Student: The site on this metal-binding protein from Alphaproteobacteria mixes leucines and alanines with charged side chains along a helix, flanked by largely polar loops. How can a nanobody cover the greasy parts while accommodating the charges?

The target sequence: MAAPGVTVFVCVSCRDGGDADMRPGALLLEALRARLTERKLDIAVEPVECLAVCKRPATVAFAGDGKWTYVIGDLDGGVHVDELIDSAQSFAATDNGIVAWKDRPACFKKGVVSRTPPLR

The starting nanobody: QVQLQESGGGLVQSGGSLRLSCAASRNIDSFNGIGWYRQAPGNQRELVASIYRRGSIFYVDSVKGRFTISRDIAENTVYLQMNSLNPEDTAVYYCKGMLFSKYKLNEYWGKGTQVTVSS

Here is the predicted structure of the unmutated complex.
Amino acid sequence: MAAPGVTVFVCVSCRDGGDADMRPGALLLEALRARLTERKLDIAVEPVECLAVCKRPATVAFAGDGKWTYVIGDLDGGVHVDELIDSAQSFAATDNGIVAWKDRPACFKKGVVSRTPPLR
Amino acid sequence: QVQLQESGGGLVQSGGSLRLSCAASRNIDSFNGIGWYRQAPGNQRELVASIYRRGSIFYVDSVKGRFTISRDIAENTVYLQMNSLNPEDTAVYYCKGMLFSKYKLNEYWGKGTQVTVSS
């Protein structure tokens, strides 16, 4: 099986800053999985304990072999699921993970926290 | 102890409406997310709609524009208003609550209520 063109890691442990019991990433994961199933899209989505960006929840990371890794924050499961899927698909279609600015949905513009070069 | 109880299911003709209720045994704004799933015979349970503690709402595309999720915090109840029903909406509808406690996100389910839409 060839490696997927993107894996979306969803941070499920970070709190909403003003609400100790809130876990926006877990809610995002629920909504994301439902929409992917509904659209019959084969995007790899994996929960992770932490992406170290608890000031801007919810957060995800886009990763793929040979691609720059992007961390995106400020996501909400009731608002951003479709933009996130579009962003993940655009990322997957690139060789190196870099999507042209004009082709990025809004969540993949100002919501980007960081990007990291591929190791290889 | 968290308990969720659905009501409002029944038989309705195509094009009709029903309102489902989910009564919670604790304050519903304490849930990280609360909403509705459904399961038709032979299918997996699928999400229908959720309302999250900050008030954002998610709908699956097949019900968008026809179903409305809402909550009444004073009554500890979440509602699903279902309009323009069609036979493909026939399923057992479950209320699901997600509550973070003891370092994990716990899921709680009601027993379900049958909705049957005749053609």

Tutor: The structures are computed, so every effect on binding is a prediction rather than a measurement. Numbering runs sequentially along each chain, without an antibody scheme. Each candidate edits the parent sequence, meaning the best binder so far.

Student: Binder Ser50, in CDR2, hydrogen-bonds to target Glu30. Does S50L make the binder stickier?

Tutor: No, it is predicted to be about equally sticky, so serine stays. Leucine only grazes target Leu27, Glu30 and Ala31, and binder Tyr52 trades its bond to Glu30 for one to the Leu27 backbone. The serine's bond seems dispensable here.

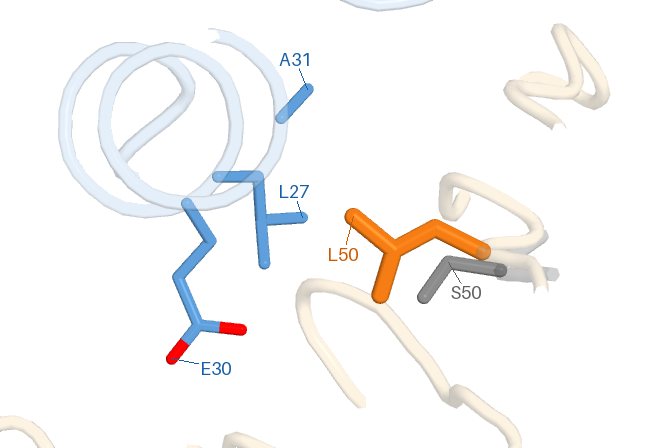
S50L beside Leu27, Glu30 and Ala31, with the old side chain gray, the new one orange and target residues blue. In every panel, a dashed line is a polar contact in that particular model; the text counts only contacts that most of the models share.

Student: In CDR3, binder Phe100 rests against target Arg23. What does F100L do to the interaction?

Tutor: It loosens the predicted interaction greatly, and no reliable binding arrangement emerges. Leucine is also hydrophobic, so the ring's broad, flat surface may be what matters.

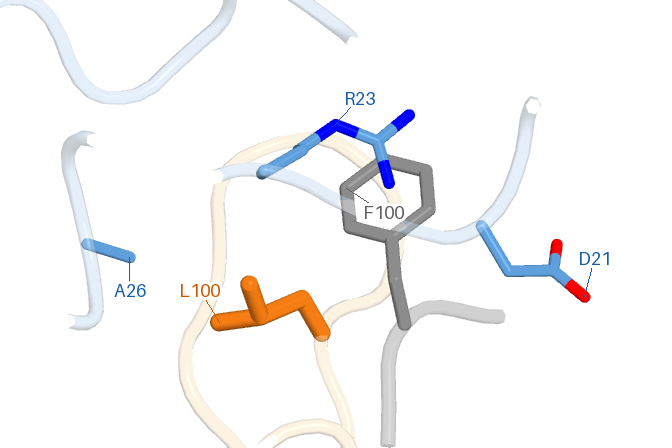
F100L near target Asp21, Arg23 and Ala26.

Student: Binder Ser50 bonds to target Glu30, while Phe58 in CDR2 covers target Ala31, Ala34, Arg35 and Val81. Does S50N/F58L weaken the interaction?

Tutor: Yes, severely in the prediction, leaving the binder without a credible placement. This pair alone cannot tell us which edit is responsible.

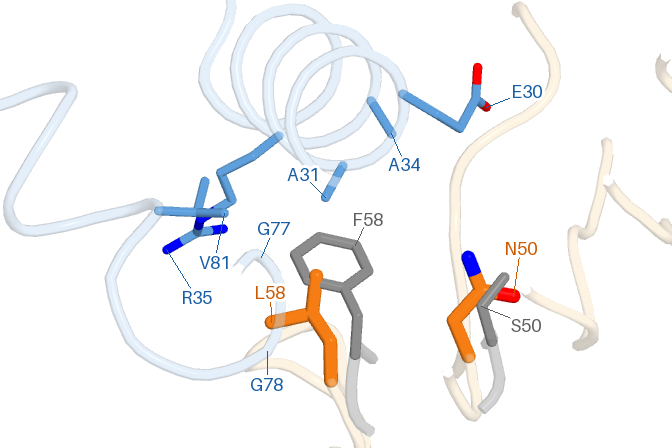
S50N/F58L with target residues including Glu30, Ala31, Ala34, Arg35 and Val81.

Student: Binder Met98, in CDR3, lies against target Leu27. Would M98L be a stronger or a weaker candidate?

Tutor: Far weaker, the prediction suggests, with no dependable complex. Perhaps the slender, flexible methionine fits where a branched side chain cannot.

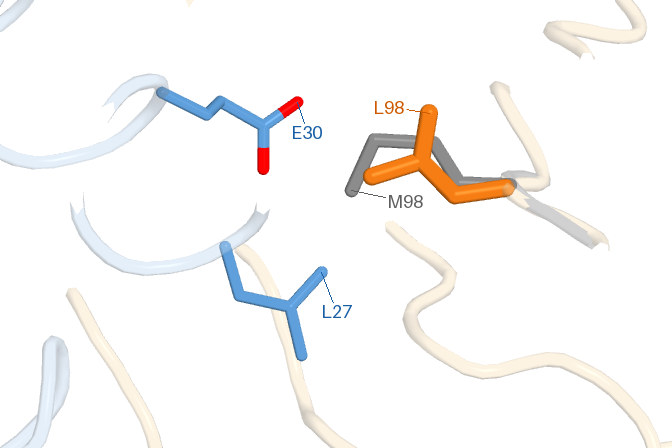
M98L beside target Leu27 and Glu30.

Student: Binder Arg54, in CDR2, leans on target Asp16 and forms a salt bridge with it. Would R54G bind more weakly than the parent sequence, or more strongly?

Tutor: More strongly, as modelled, and it becomes the parent sequence. The binder shifts, with glycine skimming target Ala20, Asp21 and Met22. Binder Tyr52 gains packing against target Ala26 and Glu30, although binder Asn32 and Arg53 lose their respective links to target Asp21 and Asp19. Glycine may let the loop settle closer to the helix.

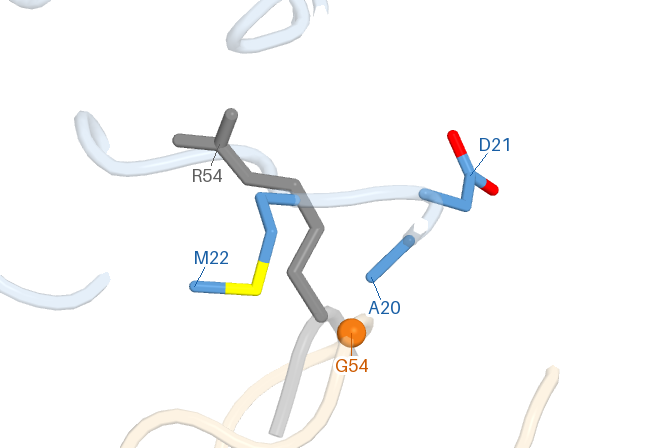
R54G near target Ala20, Asp21 and Met22, with the old binder overlaid on the new pose.

Student: Binder Glu107, in CDR3, now forms a salt bridge with target Arg33. Does E107Y make the binder stickier?

Tutor: No, it is predicted to be much less sticky, and its position becomes uncertain. A bulky, neutral tyrosine cannot replace the charge pairing, which may explain the loss.

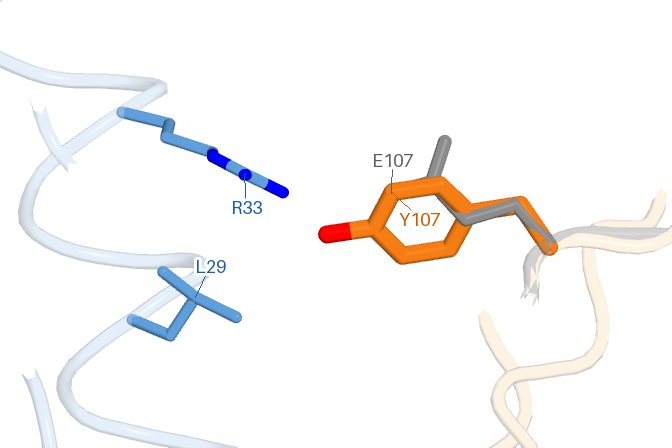
E107Y overlaid on the earlier pose, near target Leu29 and Arg33.

Student: Binder Tyr52 contacts target Ala26, Leu27 and Glu30, hydrogen-bonding to the last. Binder Phe100 now meets target Val12, Pro47, Val48 and Glu49. What does Y52R/F100L do?

Tutor: It sharply loosens the computed interaction, with no convincing fit. F100L is already damaging alone in the starting design, so the arginine's own effect is unclear.

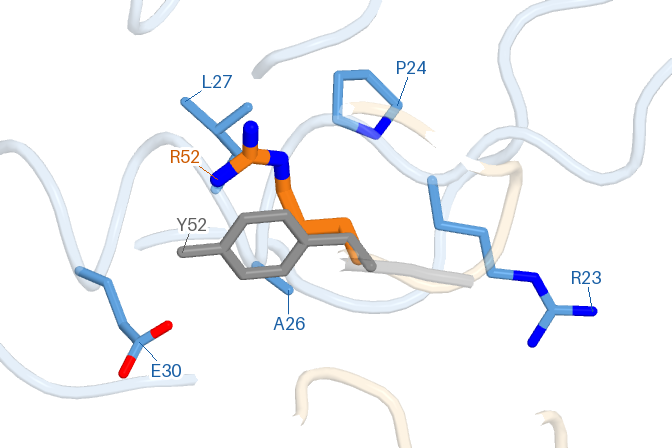
Y52R overlaid on the earlier pose, near target Arg23, Ala26, Leu27 and Glu30.

Student: Does Y52H alone, replacing that same tyrosine over target Ala26, Leu27 and Glu30, weaken the interaction?

Tutor: Yes, the predicted weakening is large, and no trustworthy pose remains. Histidine can form hydrogen bonds, but in this parent sequence its shorter side chain may not reproduce the tyrosine's fit.

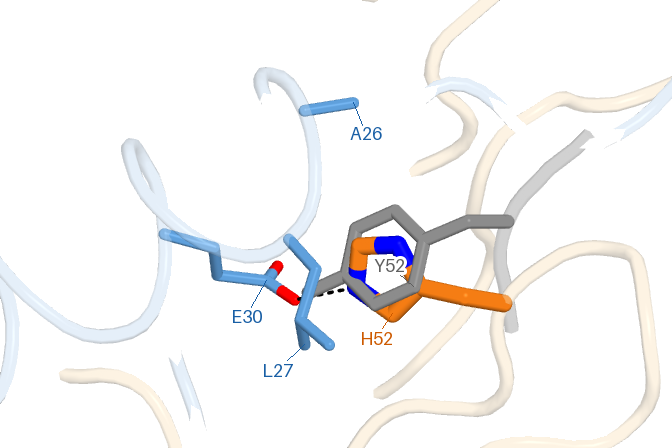
Y52H beside target Ala26, Leu27 and Glu30.

Student: Binder Gly54 only brushes target Ala20, Asp21 and Met22. Would G54V be a stronger or a weaker candidate?

Tutor: Much weaker, by prediction, without a settled placement. Since even arginine permits a complex, size alone seems an unlikely cause. Valine's branching next to the backbone may restrict the loop's shape.

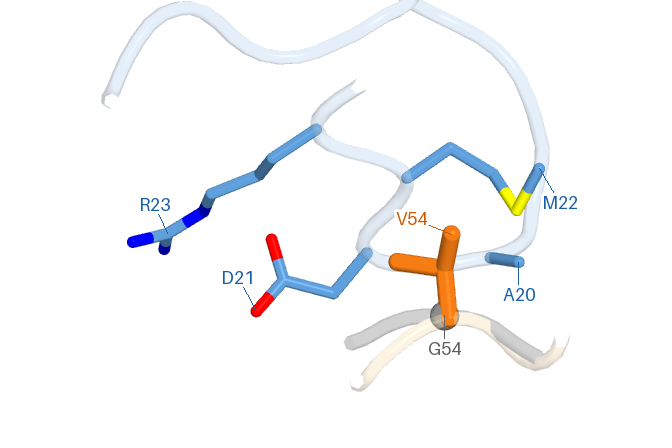
G54V overlaid on the earlier pose, near target Ala20, Asp21, Met22 and Arg23.

Student: Binder Arg53, in CDR2, pairs with target Asp21 but sits near the similarly charged target Arg23. Would R53G bind more weakly or more strongly?

Tutor: Probably neither; predicted binding is roughly equal, so arginine stays. Glycine makes a backbone-to-backbone hydrogen bond with target Arg23. That bond and the removal of repulsion may offset the lost salt bridge.

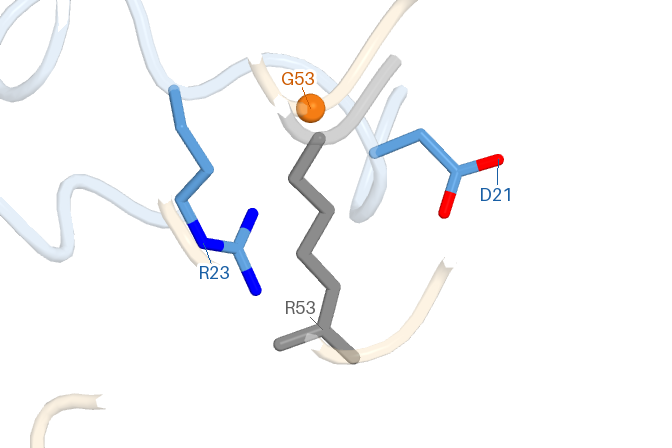
R53G beside target Asp21 and Arg23.

Student: Binder Ser50 still bonds to target Glu30. Does S50N by itself make the binder stickier?

Tutor: No, it is modelled as less sticky. Asparagine keeps the bond, but the binder shifts, and its Tyr52 loses packing against target Ala26 and Glu30 along with its hydrogen bond. Accommodating the amide seems to cost a neighbour its contacts.

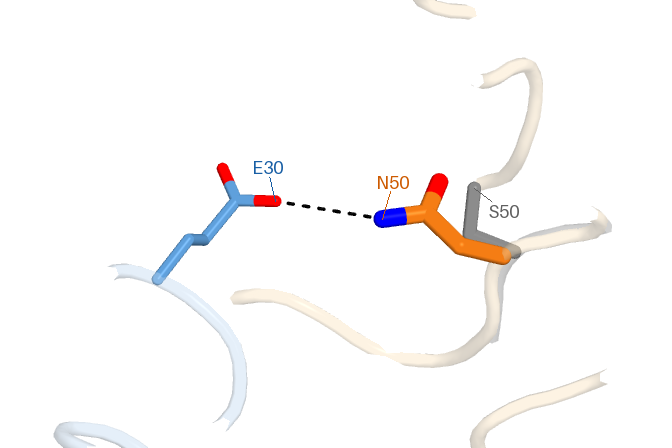
S50N at target Glu30, with the old binder overlaid on the new pose.

Student: Binder Asn32, in CDR1, scarcely reaches target Val12 and Ala26. What does N32F do to the interaction?

Tutor: It loosens it drastically in the prediction, giving no well-defined complex. Light contact need not mean spare room, and a large nonpolar ring may crowd this spot.

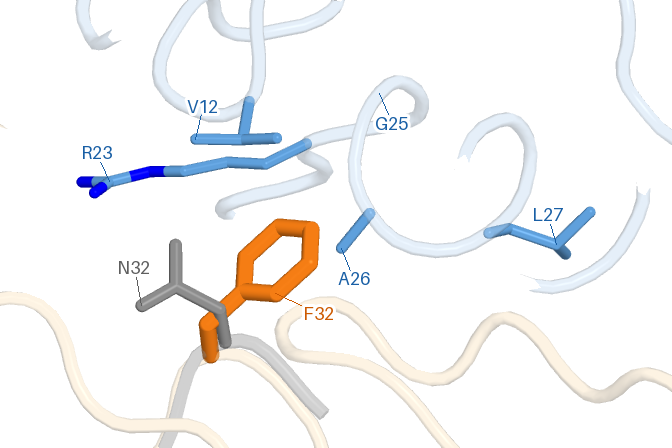
N32F overlaid on the earlier pose, near target Val12, Arg23, Ala26 and Leu27.

Student: Binder Phe58 now sits against target Leu27 and Ala31. Does F58H weaken the interaction?

Tutor: Yes, predicted binding falls steeply, and the placement is unreliable. Those target side chains are nonpolar, so they probably offer little to histidine's polar nitrogens.

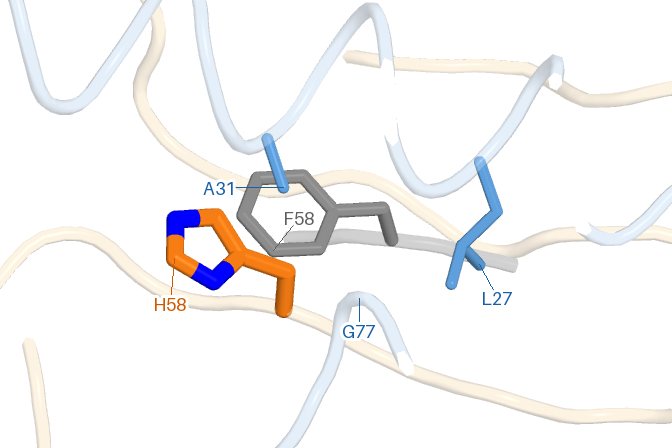
F58H near target Leu27, Ala31 and Gly77.

Student: Binder Tyr52 both lies on the target helix and bonds to its Glu30. Would Y52F be a stronger or a weaker candidate?

Tutor: Far weaker, as computed, with no clear way to dock. Only the hydroxyl is removed, which points to the importance of its hydrogen bond in this parent sequence.

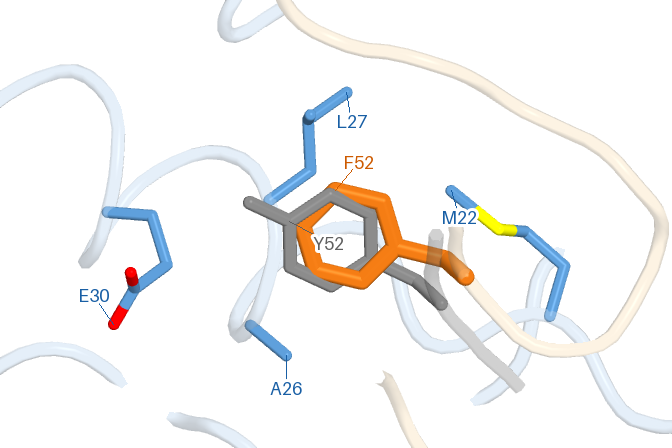
Y52F near target Met22, Ala26, Leu27 and Glu30.

Student: Consider binder Asn32, grazing target Val12 and Ala26, together with Tyr52, over target Ala26, Leu27 and Glu30. Would N32D/Y52H bind more weakly than the parent sequence, or more strongly?

Tutor: More strongly, the prediction says, and both edits are carried forward. Asp32 packs against target Arg23 and forms a salt bridge with it. His52 contacts target Ala26 and Leu27 and bonds to Glu30. Because Y52H alone fares so badly, the new bridge plausibly holds the binder where histidine can work. No candidate shows what N32D does alone.

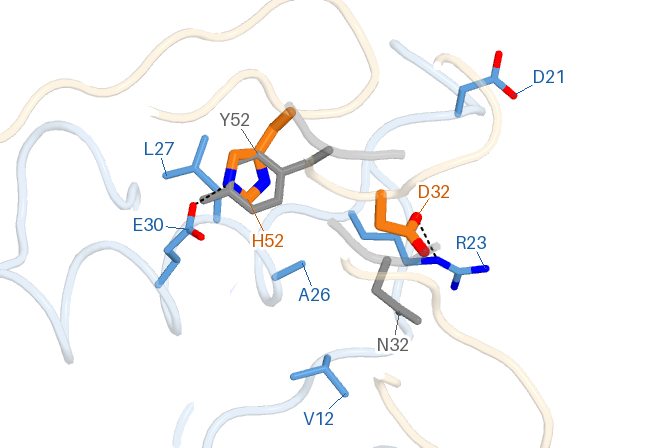
N32D/Y52H with target residues including Arg23, Ala26, Leu27 and Glu30.

Student: In this parent sequence, binder Phe58 packs only against target Ala31. Does F58L make the binder stickier?

Tutor: Yes, it is predicted to be stickier, and becomes the parent sequence. Leucine reaches target Leu27, Glu30 and Ala31, apparently fitting the helix better while staying nonpolar. Its earlier pairing with S50N, in a different background, gives no sign of this benefit.

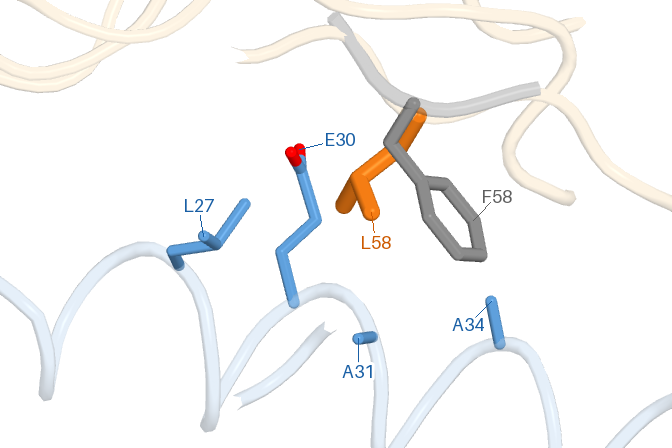
F58L beside target Leu27, Glu30, Ala31 and Ala34.

Student: Binder Phe100 now nestles among target Val12, Ser13, Arg23 and Glu49. What does F100Q do?

Tutor: It greatly loosens the modelled interaction. Glutamine touches target Ser13 and hydrogen-bonds to Arg23, but gives up the packing against Val12 and Glu49. A polar bond seems poor compensation for the ring's surface.

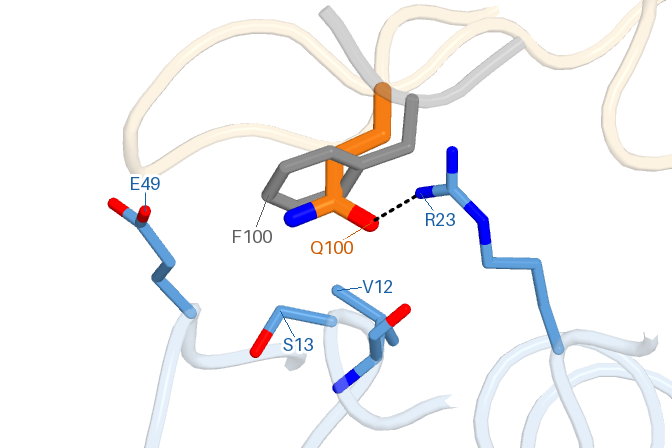
F100Q among target Val12, Ser13, Arg23 and Glu49.

Student: S50K/F100G replaces that same ring and the serine bonded to target Glu30. Does it weaken the interaction?

Tutor: Yes, the expected loss is large, with no credible complex. Removing the ring is a plausible cause, given the other edits there, but the lysine's contribution cannot be separated.

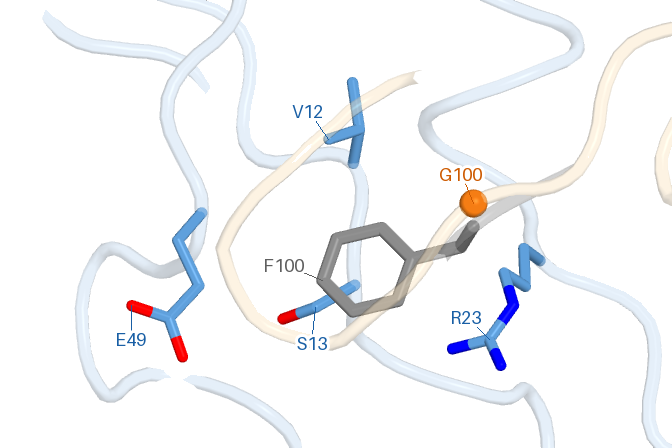
F100G overlaid on the earlier pose, among target Val12, Ser13, Arg23 and Glu49.

Student: Binder His52 touches target Ala26 and Leu27 and bonds to Glu30. Would H52F be a stronger or a weaker candidate?

Tutor: Weaker, according to the prediction, so histidine stays. Phenylalanine packs against those residues but cannot donate the hydrogen bond, and binder Ser50 loses its bond to target Glu30 too. As with Y52F, packing alone seems to serve this position less well.

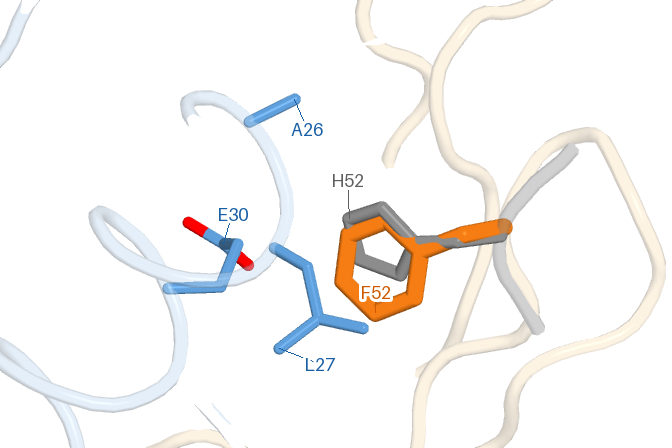
H52F beside target Ala26, Leu27 and Glu30.

Student: Which design is best overall?

Tutor: The one carrying N32D/Y52H/R54G/F58L. It is predicted to bind far better than the start, with a confidently modelled interface.

Its sequence: QVQLQESGGGLVQSGGSLRLSCAASRNIDSFDGIGWYRQAPGNQRELVASIHRGGSILYVDSVKGRFTISRDIAENTVYLQMNSLNPEDTAVYYCKGMLFSKYKLNEYWGKGTQVTVSS

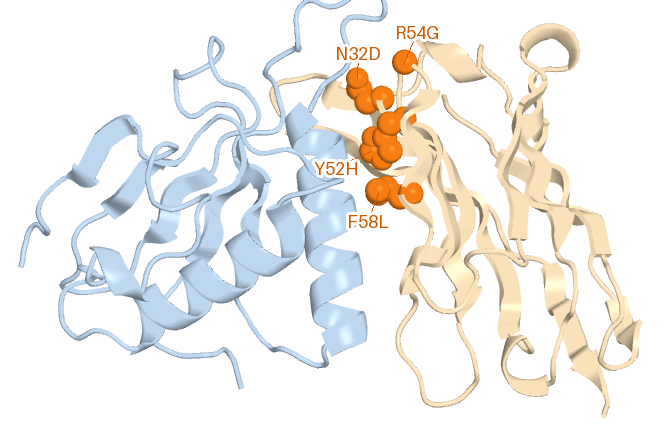
The whole final complex, with the target pale blue, the binder pale orange and side chains that differ from the start as orange spheres.

Student: What does this target want from a binder?

Tutor: On the helix, the predictions favor hydrogen-bond donors around target Glu30, supplied by binder Ser50, His52 and framework Tyr37. Binder position 52 does best with a ring that can donate a bond, though histidine succeeds only alongside Asp32, the acidic partner of target Arg23. Position 58 suits a nonpolar side chain, with leucine preferred in the final setting, against target Leu27 and Ala31.

Toward the target's loops, they favor phenylalanine at binder position 100 and glycine at 54. They also favor keeping binder Met98 and Glu107, although each rests on a single substitution. Framework Leu47 and Asp61 extend the interface to target Ala34, Arg35 and Glu38, but no edit probes them.

The predictions argue against a bulky ring at binder position 32, asparagine at 50, phenylalanine at 52, valine at 54, histidine at 58 and losing the ring at 100. They also favor judging edits in combination, since the same side chain can fare very differently once another part of the interface changes.